# A nanobody interface on Migration and invasion enhancer 1

A loop leucine stood out at this site on the target, Migration and invasion enhancer 1 from Cyclorrhapha, where it met a cluster of the starting nanobody's hydrophobic side chains. The site also offered a phenylalanine, a lysine and an arginine to the binder's loops.

Target sequence: MVKVEVEYCGTCNFSGQCQLLRQFLLASNPDLEVSCRQGRRGSFEVAIDGQLVHSKLSSLAFPQHASVLDQVQRAQRGESVNTVREEPIKDCILM

Starting nanobody: ELQLVESGGGLVQAGGSLTVSCAASGFTENVKLSGWSRQAPGKERELVAGIFKDGETFYADTVKGRFTISRDNAKNTLYLQMNSLKPEDTAMYYCAREVKSPRDGYNYTYWGQGTQVTVSG

Modelled complex:
Amino acid sequence: MVKVEVEYCGTCNFSGQCQLLRQFLLASNPDLEVSCRQGRRGSFEVAIDGQLVHSKLSSLAFPQHASVLDQVQRAQRGESVNTVREEPIKDCILM
Amino acid sequence: ELQLVESGGGLVQAGGSLTVSCAASGFTENVKLSGWSRQAPGKERELVAGIFKDGETFYADTVKGRFTISRDNAKNTLYLQMNSLKPEDTAMYYCAREVKSPRDGYNYTYWGQGTQVTVSG
Repeated sequence: MVKVEVEYCGTCNFSGQCQLLRQFLLASNPDLEVSCRQGRRGSFEVAIDGQLVHSKLSSLAFPQHASVLDQVQRAQRGESVNTVREEPIKDCILM
Repeated sequence: ELQLVESGGGLVQAGGSLTVSCAASGFTENVKLSGWSRQAPGKERELVAGIFKDGETFYADTVKGRFTISRDNAKNTLYLQMNSLKPEDTAMYYCAREVKSPRDGYNYTYWGQGTQVTVSG
């Protein structure tokens, strides 16, 4: 069974971010084990079977949900997992 | 209209100093975190420095002691002072602001378009 673990910043109110990712993953894979745990300030760290695939502390970004799912699916096939894609750069110039 | 505009990049000799700035407009008091990331060609974007709403700062290990993040809230401007520059610091530098949305309570990160810093040996 693939296990997804997320360390998030409680004081940053990232628990909602974690629940969104959890809901997204479970929608496709209802038998996944997905845990959300409060941890370091500024954190949003995603590990799959103990392998870190995303670090907000290293990137300043949240992960793309679809990329996390892709790596979960790789782990389910017995393949090694890779760093997930970050959320794309949002254009802040709005007209 | 939300805007982040970086400036101050350029060409500098190794060992030199440079300050980059990020002017923000359209952002509310819901800003939780401001920061700088950088991306060199062929590499993943990486954290450089951040500053939380309460003023607590943090830095990537690779820049600690050389770089200083600061802000001027009255001017809505974020700064990164870079000293003792190395060729490895060559990258596009992006500023970021993390804002909590009042509509759904989630955090969103907004990025500028970047300013190039090139450090030659």

All structures and effects on binding described here came from computational prediction, and none was measured in a laboratory. Numbering is sequential along each chain and follows no antibody scheme. Each candidate was compared with its parent, the best design up to that point.

## CDR3 and neighboring CDR positions

Candidate 1 combined F to M at position 58 in CDR2 with E to A at position 98 and K to L at position 100 in CDR3. It scored far above the starting design and became the parent. M58 only grazed the target's L60, against which F58 had rested. A98 kept contact with the target's F14 but gave up the salt bridge to K56, while L100 settled against N13, which the lysine had hardly reached. The binder's K32 also gained contacts with target C12 and N13. No single mutation could be credited.

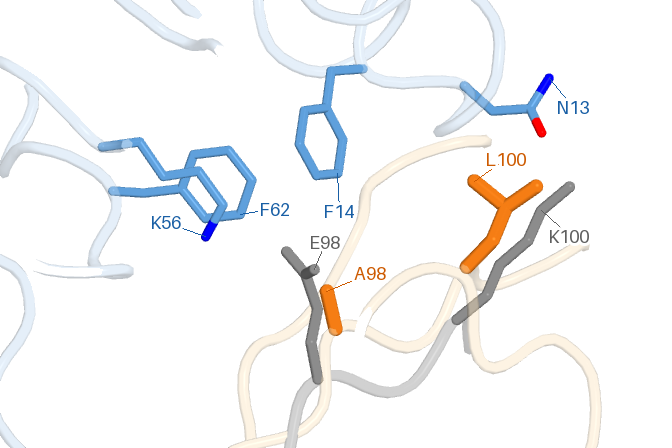
E to A at position 98 and K to L at position 100, with old side chains gray, new ones orange, and target N13, F14, K56 and F62 blue. Only one of the repeated predictions is pictured each time, with dashes for its possible hydrogen bonds; the description keeps to bonds found in a majority of the models.

Candidate 2, a reversal of A to E at position 98, scored about level with the parent, which was retained. The salt bridge to the target's K56 returned, but position 98 no longer leaned on F14, and the binder's T109 lost its hydrogen bond to target E87. These changes may have offset each other.

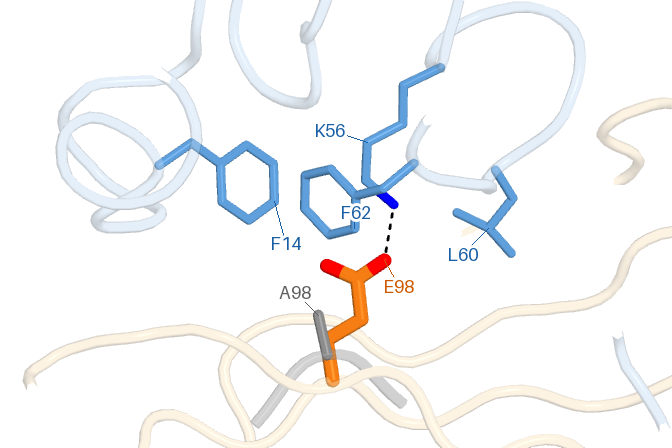
A to E at position 98, beside target F14, K56, L60 and F62.

Candidate 3 carried A to W at position 98 and Y to W at positions 106 and 110. It was predicted to be severely damaging, with no reliable binding pose. In the parent, A98 had touched the target's F14 and Y106 its L20 and M95, while Y110 had no stable partner. The added bulk may have crowded CDR3.

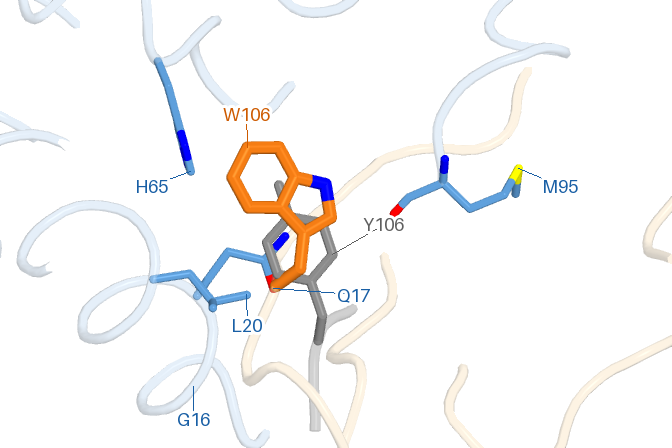
Y to W at position 106, overlaid on the parent's pose near target G16, Q17, L20 and M95.

Candidate 4, Y to Q at position 110, was computed to be favorable and became the parent. Neither side chain at this end of CDR3 held a lasting contact with the target. Some contacts elsewhere disappeared, including those of the binder's K32 and L100 with target N13, so the interface did not explain the gain.

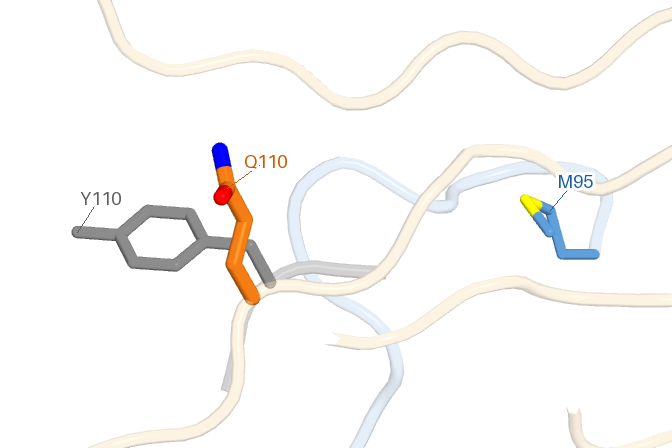
Y to Q at position 110, with target M95.

Candidate 5 changed G to F at position 35, E to W at position 56 and T to L at position 109. It scored far below the parent and could not be placed with confidence. The mutations removed the groups behind E56's salt bridge to target R41 and T109's hydrogen bond to target E87. They also put a ring where CDR1's G35 had brushed the target's L60. Any of these could have contributed.

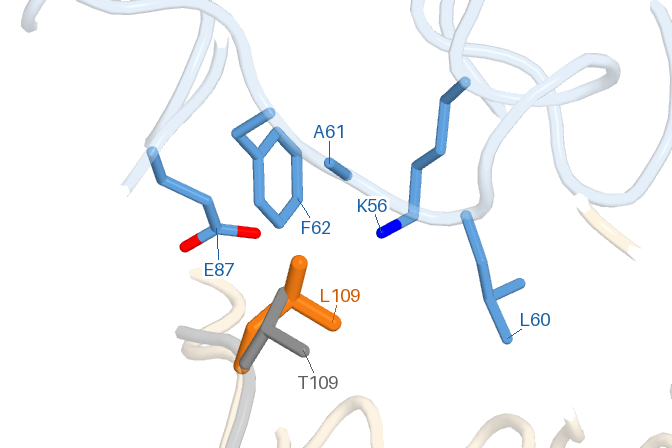
T to L at position 109, superimposed on the parent's pose near target K56, F62 and E87.

In candidate 6, L to Y at position 100 was computed to be strongly unfavorable. The tyrosine lay against the target's N13, whereas the leucine had no steady partner in this parent. That added contact left the drop unexplained.

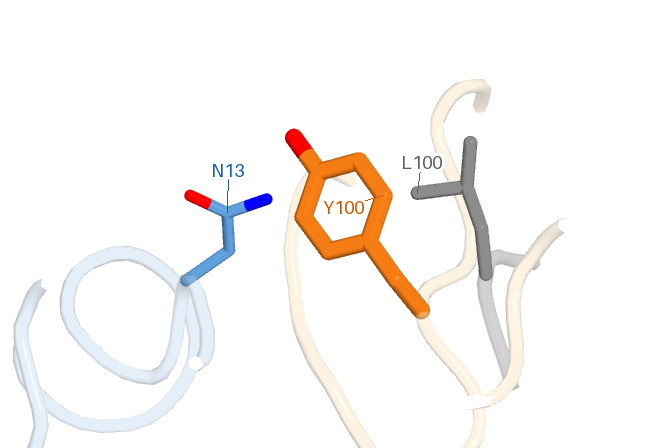
L to Y at position 100, next to target N13.

## The target's C12 to L20 stretch and R41

Candidate 7, N to W at position 107, scored far below the parent. This CDR3 asparagine had hydrogen-bonded to the backbone of target C12 and N13, rested on F14 and made a backbone hydrogen bond to Q17. Tryptophan kept most of this and touched more surface, including the target's F62, but lost the bond to C12. A compact amide probably suited this stretch of backbone better than a large ring.

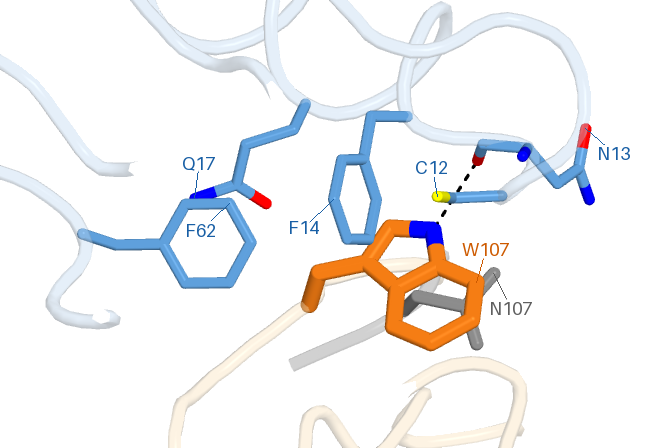
N to W at position 107, among target C12, N13, F14, Q17 and F62.

Candidate 8 brought together L to D at position 33, D to Q at position 54 and E to Q at position 56. The set was predicted to be highly damaging, and its pose was uncertain. Both CDR2 acids had formed salt bridges with the target's R41, which neutral glutamine cannot do. In CDR1, D33 also placed a charge where leucine had skimmed the target's hydrophobic F14 and L60, another plausible cost.

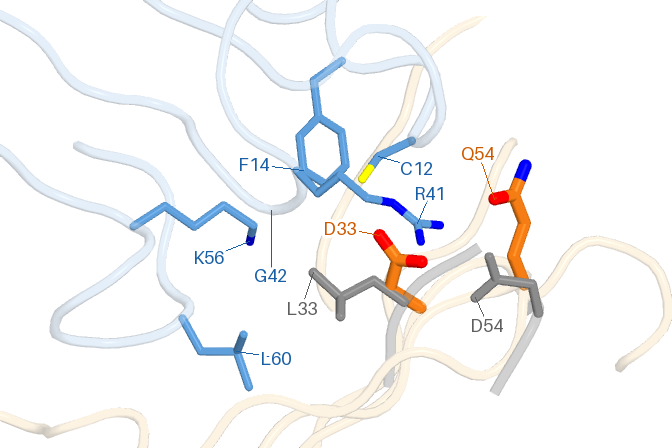
L to D at position 33 and D to Q at position 54, overlaid on the parent's pose with target F14, R41 and L60.

Candidate 9 had L to V at position 33, Y to H at position 106 and N to G at position 107. It was computed to be very unfavorable and lacked a dependable pose. L33 had made only light contacts, but Y106 had covered G16 and L20 on a target helix. Glycine at 107 removed the amide that bonded to the target's backbone, so CDR3 may have lost neighboring supports together.

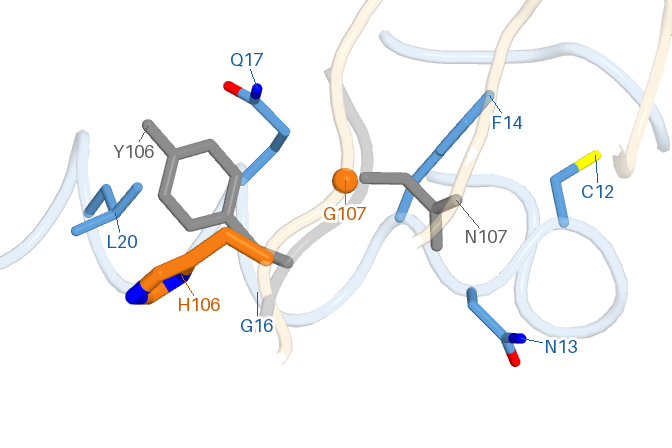
N to G at position 107 and Y to H at position 106, laid onto the parent's pose beside target C12, N13, G16 and L20.

Candidate 10, Y to S at position 106 alone, scored far below the parent, with no convincing placement. Serine retained a hydroxyl but lacked the ring that had lain over the target's G16 and L20. A glycine leaves an open patch on a helix, and a broad aromatic face likely suited it.

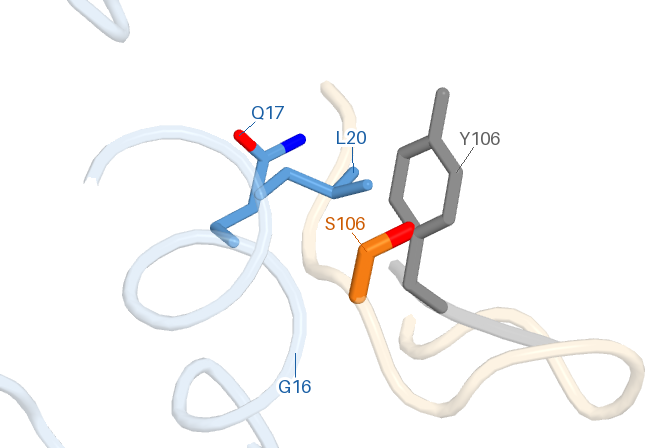
Y to S at position 106, overlaid on the parent's pose with target G16, Q17 and L20.

For candidate 11, the mutations were K to L at position 32, M to Y at position 58 and Y to G at position 106. They were predicted to be severely damaging and left the pose unresolved. K32 had leaned on target C12, and M58 had lightly touched target L57 and L60. Given candidate 10, losing the ring at 106 may have been enough.

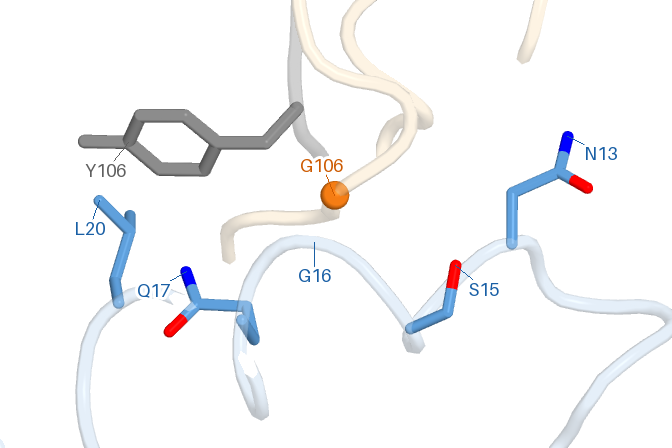
Y to G at position 106, superimposed on the parent's pose near target G16, Q17 and L20.

N to L at position 107, in candidate 12, was computed to be strongly unfavorable and gave no trustworthy pose. Leucine is close to asparagine in size, but its side chain cannot hydrogen-bond to the backbone of target C12 and N13. This suggested that the position depended on polarity as well as fit.

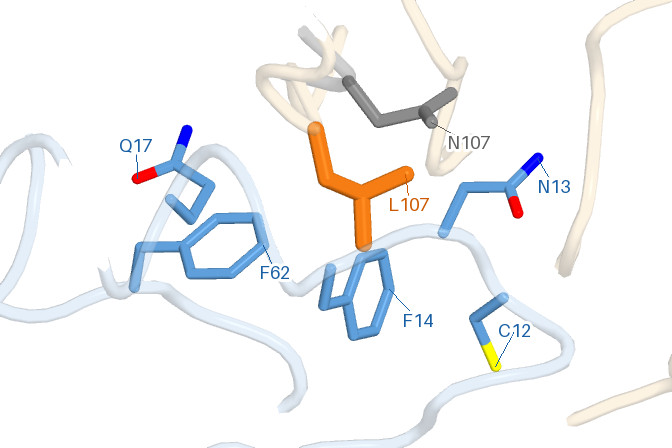
N to L at position 107, laid onto the parent's pose beside target C12, N13 and F14.

Candidate 13 joined E to A at position 56, N to F at position 107 and T to I at position 109. It scored far below the parent, without a well-defined complex. Each mutation replaced a polar group with a hydrocarbon, at the contacts with the target's R41, its C12 and N13 backbone, and its E87, respectively. Their separate costs could not be distinguished.

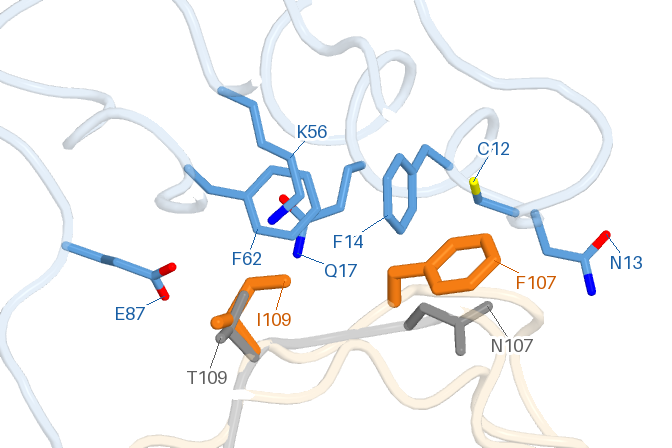
N to F at position 107 and T to I at position 109, overlaid on the parent's pose with target C12, N13, F14 and E87.

## The base of CDR3 and the target's K56 and L60

Candidate 14, A to Y at position 96, was predicted to be very damaging, and no reliable pose emerged. The alanine at the base of CDR3 had just reached the target's L60. There was probably too little room there for a phenol ring.

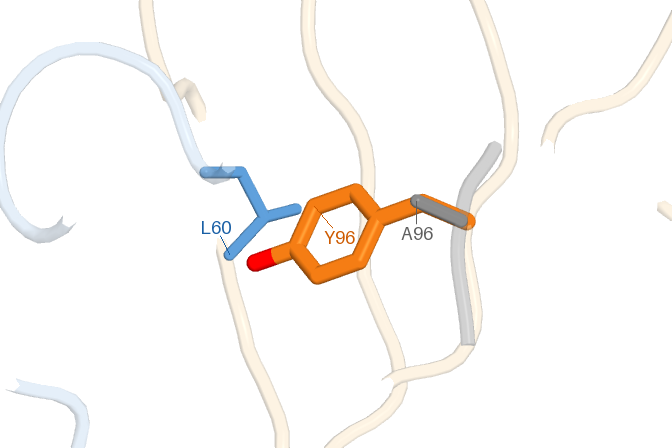
A to Y at position 96, superimposed on the parent's pose beside target L60.

Candidate 15 combined A to E at position 98, V to T at position 99 and L to Y at position 100. It was predicted to be advantageous and became the parent. Where alanine had touched only the target's F14, E98 lay against F14, K56 and F62 and formed a salt bridge with K56. Y100 met the target's N13, and the binder's K32 regained its hydrogen bond to that residue. Position 99 had no steady target contact before or after.

Separately, and in earlier parents, E98 had made little difference and Y100 had been strongly unfavorable. The gain therefore seemed to depend on context, perhaps through an effect of T99 on loop shape, although that mutation was never tried alone.

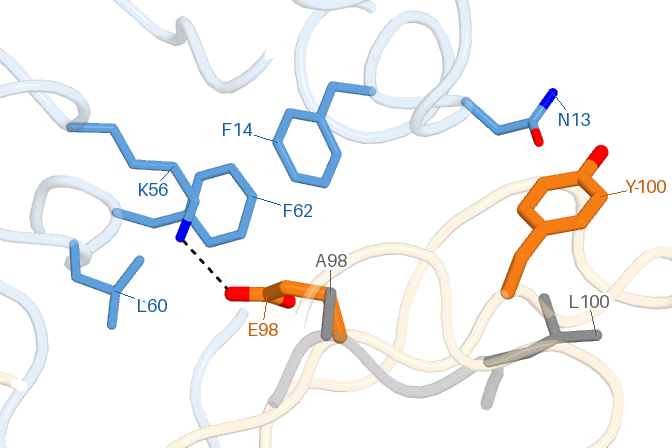
A to E at position 98 and L to Y at position 100, with target N13, F14, K56 and F62.

Candidate 16 carried D to R at position 54, G to L at position 105 and N to S at position 107. It scored far below the new parent and had no secure placement. Arginine replaced a salt bridge to the target's R41 with likely repulsion. Leucine added bulk where glycine had grazed target G16, and serine may have been too short to reproduce asparagine's hydrogen bonds.

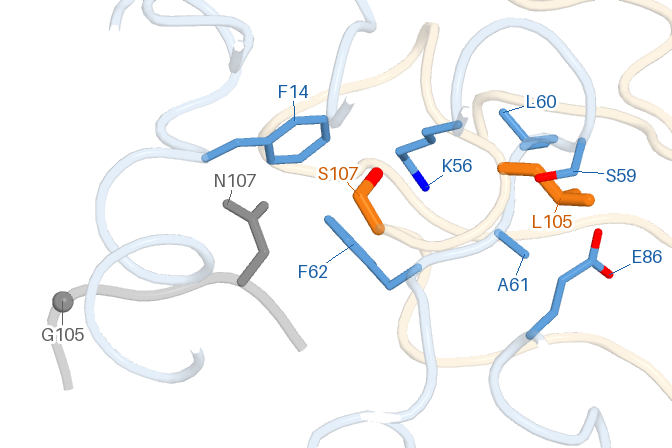
N to S at position 107 and G to L at position 105, overlaid on the parent's pose with target F14, K56, L60 and F62.

In candidate 17, A to G at position 96 was computed to be highly unfavorable. The slight contact with the target's L60 vanished, as did hydrogen bonds from the binder's S37 to the backbone of target S59 and from its K32 to target N13. Glycine may have loosened the base of the loop. Together with candidate 14, this pointed to a position suited to a methyl group.

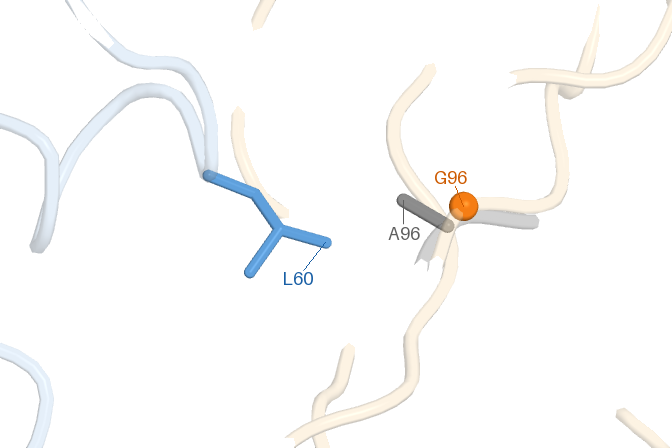
A to G at position 96, next to target L60.

## CDR3 and CDR1 around the target's C12 and N13

Candidate 18, N to Y at position 107, scored far below the parent. The ring lay along the target's C12, N13 and F14, and the hydrogen bonds to C12 and Q17 persisted, but the one to N13's backbone was lost. The binder's K32 also lost its hold on target C12 and N13. As with tryptophan, extra surface apparently could not replace the amide's bonding pattern.

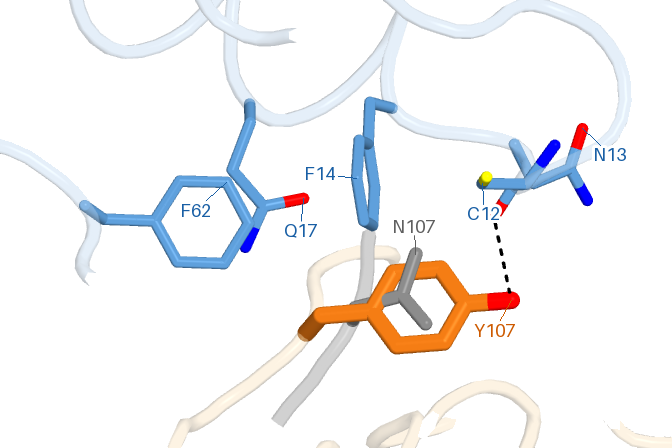
N to Y at position 107, among target C12, N13, F14, Q17 and F62.

Candidate 19 changed K to L at position 32, G to F at position 105 and Y to G at position 106, and was predicted to be severely damaging. L32 touched the target's C12 and N13 but lacked lysine's hydrogen bond. Neither F105 nor G106 held a stable contact, so a ring one position earlier did not appear to replace Y106 on the target's G16 and L20.

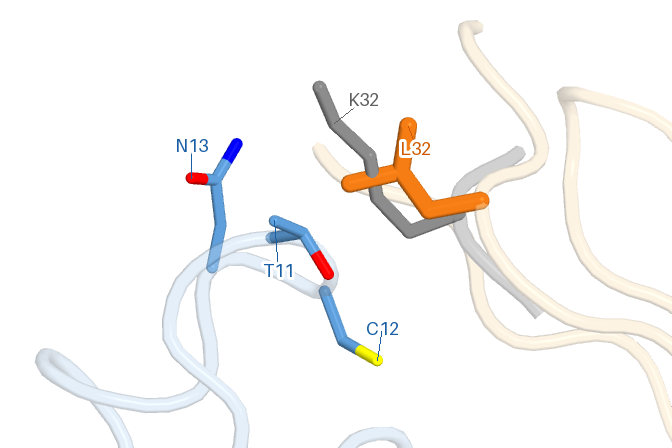
K to L at position 32, beside target T11, C12 and N13.

## The whole interface

Candidate 15 was the best design overall. It scored far above the start, and its interface was predicted with confidence. It carried F to M at position 58, V to T at position 99, K to Y at position 100 and Y to Q at position 110, with position 98 back at its original glutamate.

Final sequence: ELQLVESGGGLVQAGGSLTVSCAASGFTENVKLSGWSRQAPGKERELVAGIFKDGETMYADTVKGRFTISRDNAKNTLYLQMNSLKPEDTAMYYCARETYSPRDGYNYTQWGQGTQVTVSG

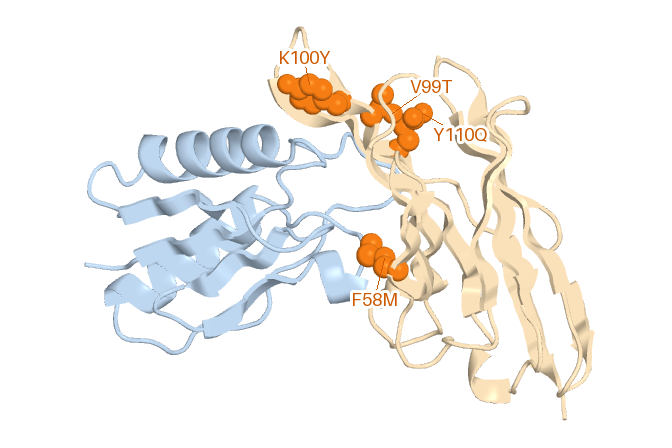
The final complex, with the target pale blue, the binder pale orange and side chains that differ from the start as orange spheres.

The predictions most clearly favored a binder with asparagine at 107 to bond with the target's C12 and N13 backbone, tyrosine at 106 to cover its G16 and L20, and alanine at 96 beside its L60. In the best model, the binder's L33, L47 and W111 gathered around that leucine, while framework R45, Y94 and W111 met the target's I89. Acids at binder positions 54 and 56 paired with target R41, and E98 with target K56, although the CDR2 acids were only changed alongside other positions. Tyrosine at 100 was favored only in company with E98 and T99, and glutamine was preferred to tyrosine at 110 without any steady contact.

The predictions disfavored hydrophobic or aromatic replacements at 107, removing the ring at 106, and either a large ring or no side chain at 96. Combinations that stripped the acids facing the target's R41 also fared poorly.